Student: The target is an ImmA/IrrE family metallo-endopeptidase from Microbacteriaceae.

Target sequence: MSIHGSRLDDDLLGMFSPTESRIYFDLRLTPIERRSVIAHELGHAYYGHECDNRANERQANIYAARLLIEPEAYARAEVLSSNAHDIADELGVLEILVSTYREHCLHRVGDTTYTDSRMGAGQWLHRFETAPAHA

Starting nanobody, numbered sequentially along the chain: QVQLVESGGGLVQAGGSLRLSCAASGSTSSISRTGWYRQAPGKQRELVATITSGGSTNYADSVKGRFTISRDNAKNTVYLQMNSLKPEDTAVYYCRHWVIVNWRYETYWGQGTQVTVSS

The predicted pose of the binder on its target:
Amino acid sequence: MSIHGSRLDDDLLGMFSPTESRIYFDLRLTPIERRSVIAHELGHAYYGHECDNRANERQANIYAARLLIEPEAYARAEVLSSNAHDIADELGVLEILVSTYREHCLHRVGDTTYTDSRMGAGQWLHRFETAPAHA
Amino acid sequence: QVQLVESGGGLVQAGGSLRLSCAASGSTSSISRTGWYRQAPGKQRELVATITSGGSTNYADSVKGRFTISRDNAKNTVYLQMNSLKPEDTAVYYCRHWVIVNWRYETYWGQGTQVTVSS
């Protein structure tokens, strides 16, 4: 697997080429954007995706969110601000990965938030303390 | 969805200064870049300056050294400080945001603000 910077089409941020075993990222990306784009394309590589569809994109998003967003770091960032943009800045990721993480990797039971810290392994949720007012 | 409001245009004498503002509202947190463009009567719209979310800037040669693009993250506002204005700078100035949505760029334009530089 190799990773290359290139000028991509006007609206593309990155792509995975399965035939070349290569990830391309757009040279116009900032470092923070690049990190998230590469992680997303690594998701396509991990699952062996050969076409663009909603299910494949969702898998790649979840893969990138779990790869880049560490549960304890997320908890610390959320204490500082509940705004997804502020969290994304603190964690050095694109906001779509924060949204993906919230939707697919966090679960709320009462006033306690759980994370899916063992992605791919299973059915168990880990308890996650999120708010100082309840901690 | 990003809404852009441009302001700060007007009539100014050659050698004068103006500061244009582009205030963004809505889903502003995914803005990757902002650019100022201008379009003089009978001419094509041209890029004047860009600024990335990380603060890197780029300028057209015709304005380099006279114009400064800057950003205030707290106000979600991008500015174009225009100094040493020339009659040739007369145009409608547009701001444009590039927003990252679902791993692609989407672009949004303001309505434009008139800048007129009299000799």

Tutor: The structures and binding effects here are computed rather than measured, so they may be mistaken.

Student: What does S29F do in the nanobody's CDR1?

Tutor: The predicted effect is neutral, so the starting design remains the parent. Ser29 hydrogen-bonds to the target's Glu95 and, through its backbone, to His85. Phenylalanine only grazes both, and the contacts don't explain why losing those bonds costs so little.

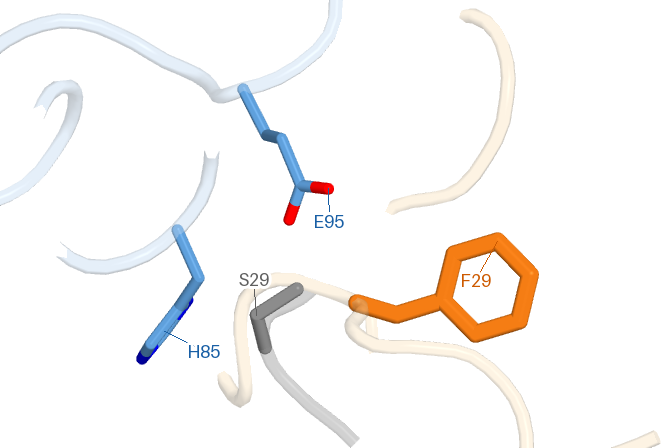
S29F beside target His85 and Glu95, with the old side chain gray, the new one orange and target residues blue. Throughout, dashed lines are the polar contacts of just the one model drawn; some don't hold up in repeat predictions, and the text doesn't count them.

Student: What about S30N, next door?

Tutor: It is predicted to strengthen binding, and this design becomes the parent. Serine just brushes the target's Glu95, while asparagine also reaches His85 and Leu94. The longer polar side chain may fit this edge better, though all these contacts are faint.

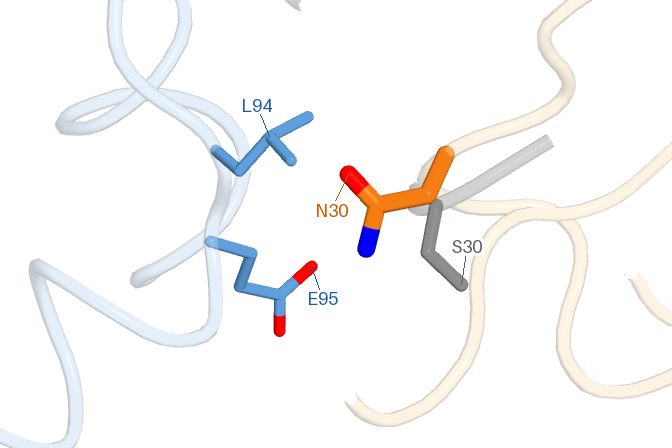
S30N with target Leu94 and Glu95.

Student: How does N30R/I100Y/W103F fare?

Tutor: It is computed to be highly unfavorable, with no reliable bound structure, so the parent stays. In CDR3, Ile100 rests against the target's Leu13, Glu33 and Leu94. Trp103 lies among Ser36, Val37, Leu94, Ile96 and Leu97, and hydrogen-bonds to His40 and Asn61. Tyrosine and arginine add bulk, and phenylalanine lacks tryptophan's hydrogen-bond donor, but we cannot single out a cause.

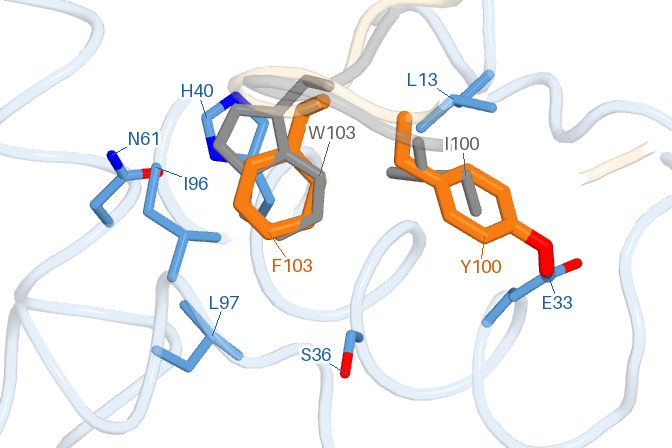
W103F and I100Y among target Leu13, Glu33, His40, Asn61 and Ile96.

Student: And R104K, in CDR3?

Tutor: Predicted binding is essentially unchanged, and the parent stands. Arg104 forms a salt bridge with the target's Asp11. Lysine keeps the charge and the contact without the bridge, suggesting that this exact pairing matters little.

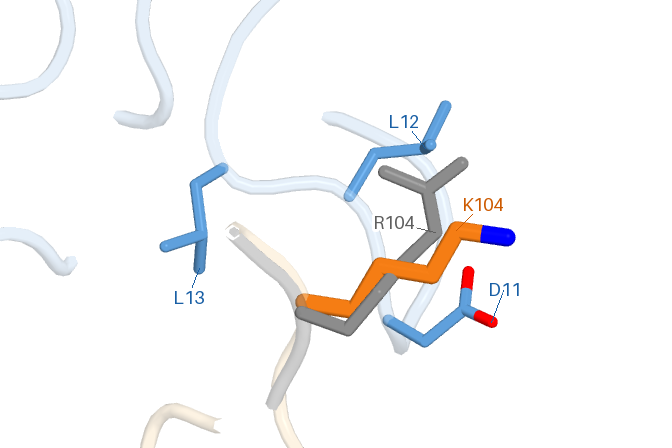
R104K near target Asp11, Leu12 and Leu13.

Student: What happens with S32V/S53N/Y105P?

Tutor: The predicted effect is strongly negative, with no dependable placement on the target, so all three are dropped. The parent's Ser32 hydrogen-bonds to target Glu33, while Ser53 in CDR2 skims Thr30 and Glu33. Tyr105 in CDR3 pairs its backbone with the target's Asp11, lies against Leu12 and Leu13, and hydrogen-bonds to Asp26. Valine has no hydroxyl and proline no backbone NH, so several losses could contribute.

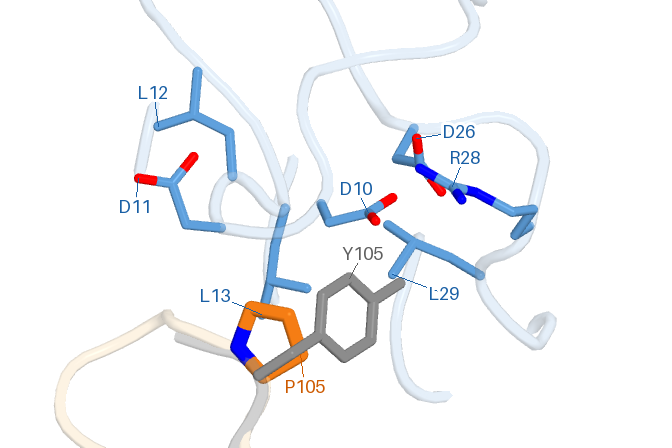
Y105P beside target Asp11, Leu12, Leu13 and Asp26.

Student: What does I100E do by itself?

Tutor: It is predicted to weaken binding sharply, leaving no trustworthy complex, and we keep isoleucine. Glutamate would put a negative charge between the target's Leu13 and Leu94, close to the acidic Glu33. Lost hydrophobic contact and charge repulsion are both plausible reasons.

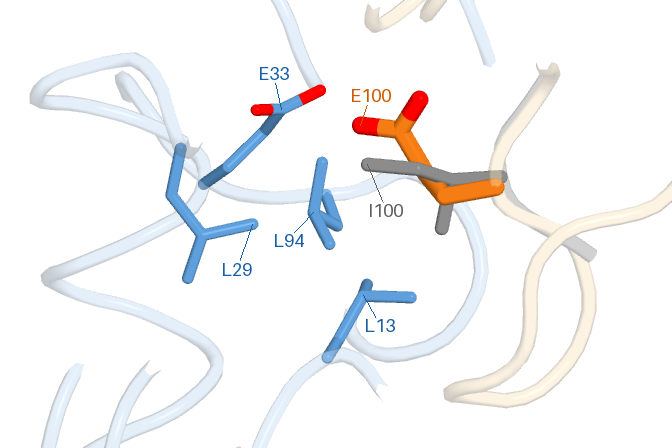
I100E among target Leu13, Leu29, Glu33 and Leu94.

Student: How about S29F/G54D/N102D?

Tutor: The combination is computed to be favorable and becomes the parent. Phe29 leans on the target's His85, giving up serine's bond to Glu95, which the nanobody's Asn30 now hydrogen-bonds instead. In CDR2, Asp54 meets target Thr30, where glycine had no lasting contact. In CDR3, Asp102 sits more firmly against target Ile96 than asparagine did. S29F alone was neutral in the starting design, but the gain here cannot be assigned to one replacement.

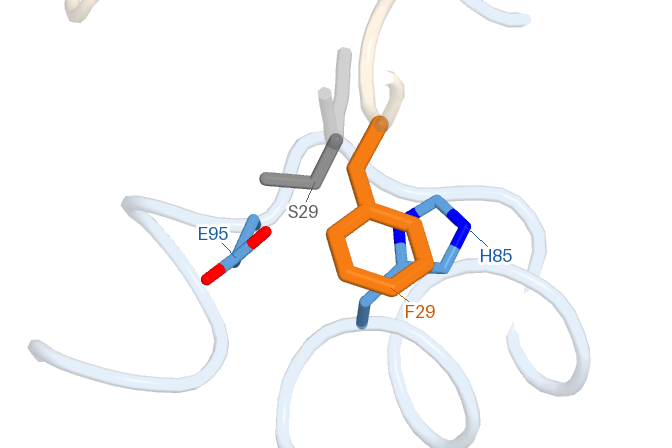
S29F with target His85 and Glu95.

Student: What comes of D54L/I100G/Y105W?

Tutor: It is computed to be very unfavorable, with no credible binding arrangement, and none of it carries forward. Leucine replaces the aspartate beside the target's Thr30, glycine removes the side chain contacting Leu13 and Leu94, and tryptophan puts a larger ring where tyrosine bonded to Asp26. Given I100E, I suspect position 100, but this trial doesn't isolate it.

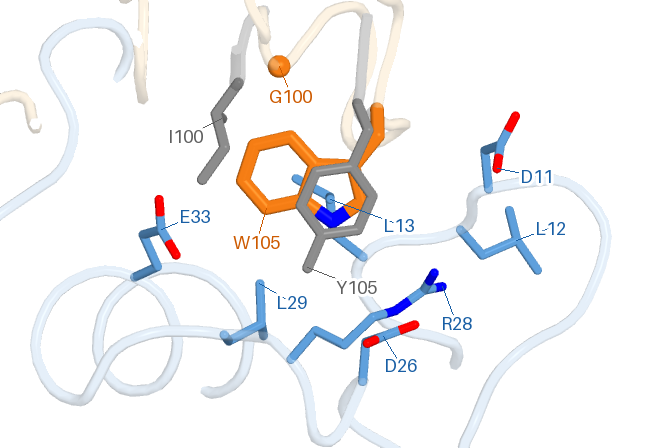
Y105W and I100G near target Asp11, Leu13, Asp26 and Glu33.

Student: The nanobody's Arg33, in CDR1, is near the target's Arg28. What does R33K do?

Tutor: The predicted effect is negative, so arginine stays. Despite their like charges, the two arginines lie against each other, as their flat guanidinium groups can. Lysine makes no persistent target contact, and the bond from nanobody Asn30 to target Glu95 also goes. The nanobody's Tyr105 picks up contact with Arg28, apparently without compensating.

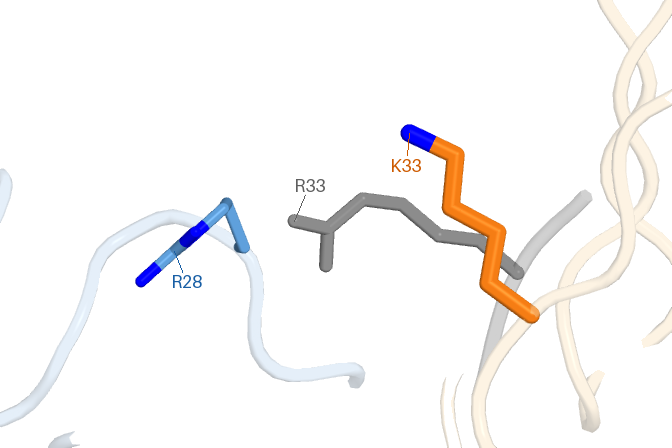
R33K beside target Arg28.

Student: And T52R, in CDR2?

Tutor: This replacement is predicted to strengthen binding and joins the parent. Threonine hardly reaches the target's Thr30. Arginine lies along it and hydrogen-bonds to the backbone of Arg28 and Leu29, where its long reach and multiple donors probably suit the loop's carbonyls. The nanobody's Ser53 also gains a bond to target Glu33, and its Tyr105 gains contact with Leu29.

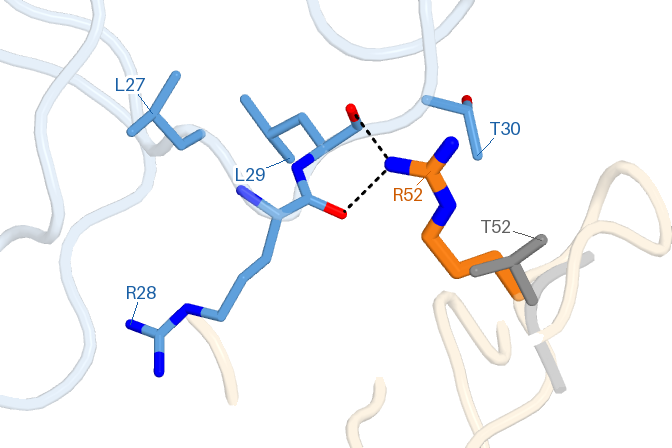
T52R along target Leu27, Arg28, Leu29 and Thr30.

Student: What is the effect of W103I?

Tutor: It is computed to be about neutral, and the parent keeps tryptophan. Isoleucine contacts only the target's Leu13 and His40. Gone are the hydrogen bonds to His40, Asn61 and the Leu13 backbone, along with most of the hydrophobic contact. The contacts don't explain this tolerance, which cautions against equating a residue's many neighbors with its importance.

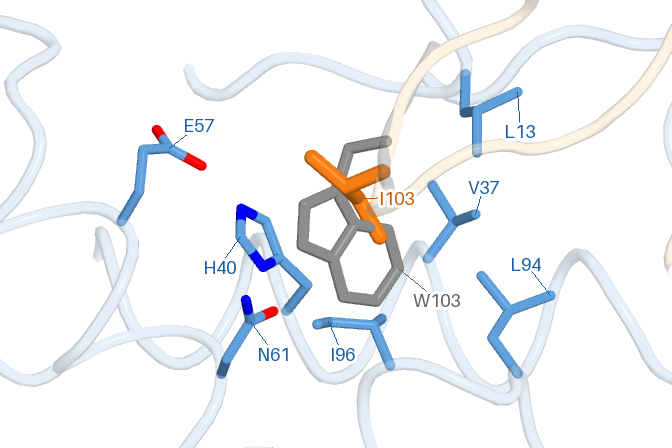
W103I among target Leu13, Val37, His40, Asn61, Leu94 and Ile96.

Student: Where does S32A/R52T/Y105R lead?

Tutor: Binding is predicted to weaken, so the parent is retained. Ala32 cannot keep serine's hydrogen bond to the target's Glu33, and Thr52 loses arginine's hold on the target backbone. Arg105 keeps the backbone pairing with target Asp11 and forms a salt bridge with Asp26, but leaves Leu12 and Leu29 and brings positive charge near Arg28. Undoing T52R probably contributes, though the individual effects are unresolved.

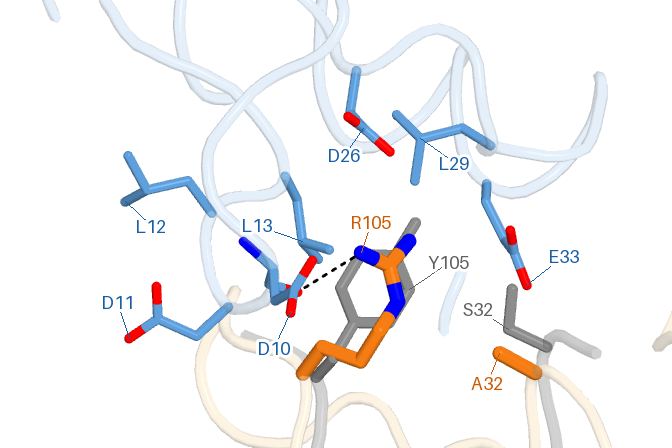
Y105R and S32A near target Asp11, Leu13, Asp26, Leu29 and Glu33.

Student: What about Y105H alone?

Tutor: That is computed to be unfavorable, and tyrosine remains. Histidine preserves the backbone bond to the target's Asp11 and the contact with Leu13, but loses Leu12, Leu29 and the hydrogen bond to Asp26. The smaller ring seems unable to span this patch.

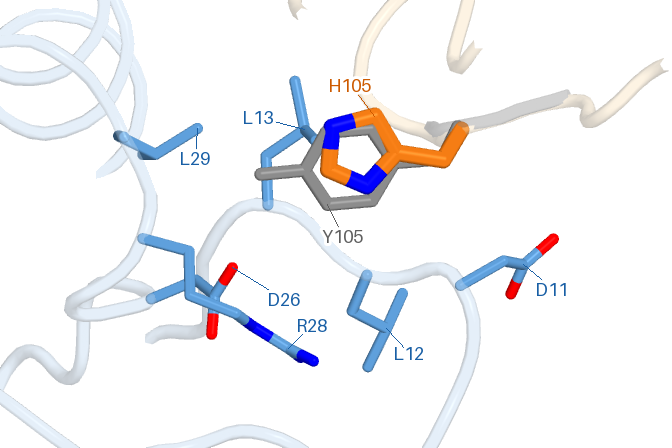
Y105H with target Asp11, Leu12, Leu13, Asp26 and Leu29.

Student: How does R52H compare with the parent?

Tutor: Its predicted effect is strongly negative, so we keep arginine. Histidine still meets the target's Thr30 but makes neither backbone bond to Arg28 and Leu29. The nanobody's Tyr105 also loses close contact with target Asp26 and Leu29. This suggests that Arg52 both grips the loop and helps seat the tyrosine.

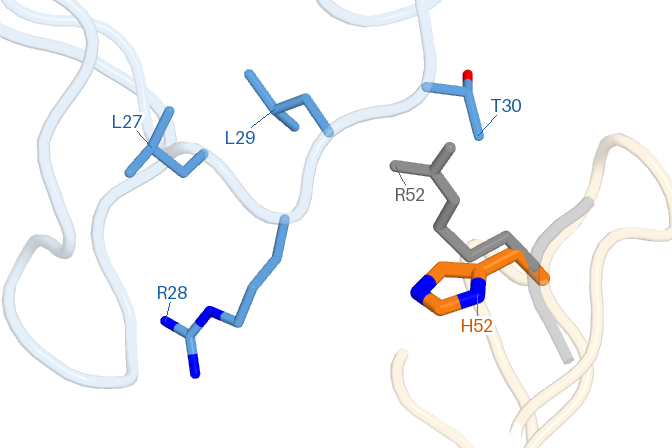
R52H beside target Arg28, Leu29 and Thr30.

Student: And R52Y/I100L/R104K?

Tutor: Together they are predicted to weaken binding, and the parent stays. Tyr52 rests against the target's Arg28 without the backbone bonds. Leu100 keeps isoleucine's partners, while Lys104 again lacks the salt bridge to target Asp11. Contacts from nanobody Asp102 to target Ile96 and from Tyr105 to Leu29 also fade. Position 52 is the likeliest cause, since R104K was neutral earlier, but that is an inference.

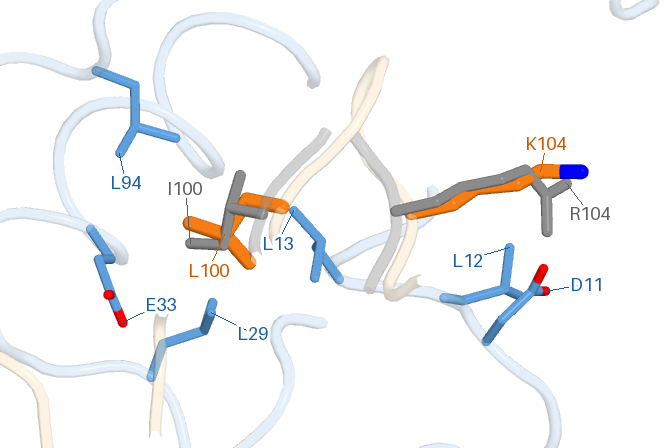
I100L and R104K near target Asp11, Leu13, Glu33 and Leu94.

Student: Which design comes out best overall?

Tutor: The one carrying S29F/S30N/T52R/G54D/N102D. It is predicted to bind much more strongly than the start, with a confidently modelled interface.

Its sequence: QVQLVESGGGLVQAGGSLRLSCAASGSTFNISRTGWYRQAPGKQRELVATIRSDGSTNYADSVKGRFTISRDNAKNTVYLQMNSLKPEDTAVYYCRHWVIVDWRYETYWGQGTQVTVSS

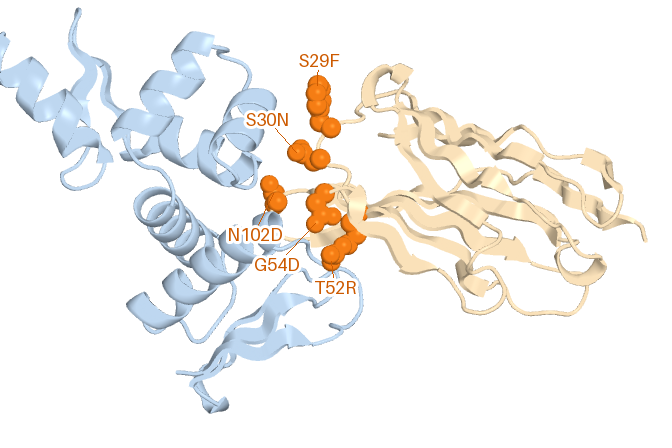
The final complex, with the target pale blue, the nanobody pale orange and side chains that differ from the start as orange spheres.

Student: So what does this target want from a binder?

Tutor: The predictions favor arginine at nanobody position 52, bonding to the backbone of target Arg28 and Leu29, and arginine at 33, lying against Arg28. They favor a hydrophobic side chain such as isoleucine at 100, between target Leu13 and Leu94, and tyrosine at 105, reaching both the leucines and Asp26. Asparagine beats serine at 30, near target Glu95.

Phe29, Asp54 and Asp102 are favored as a group. Ser32 and Ser53 supply hydroxyls to target Glu33, though neither is tested alone. Trp103 makes broad contact, yet isoleucine does about as well there, as does lysine at 104.

The predictions argue against glutamate at 100, lysine at 33, histidine at 52 or 105, and more generally against giving up the hydrogen bonds to the target's loop from Asp26 to Leu29.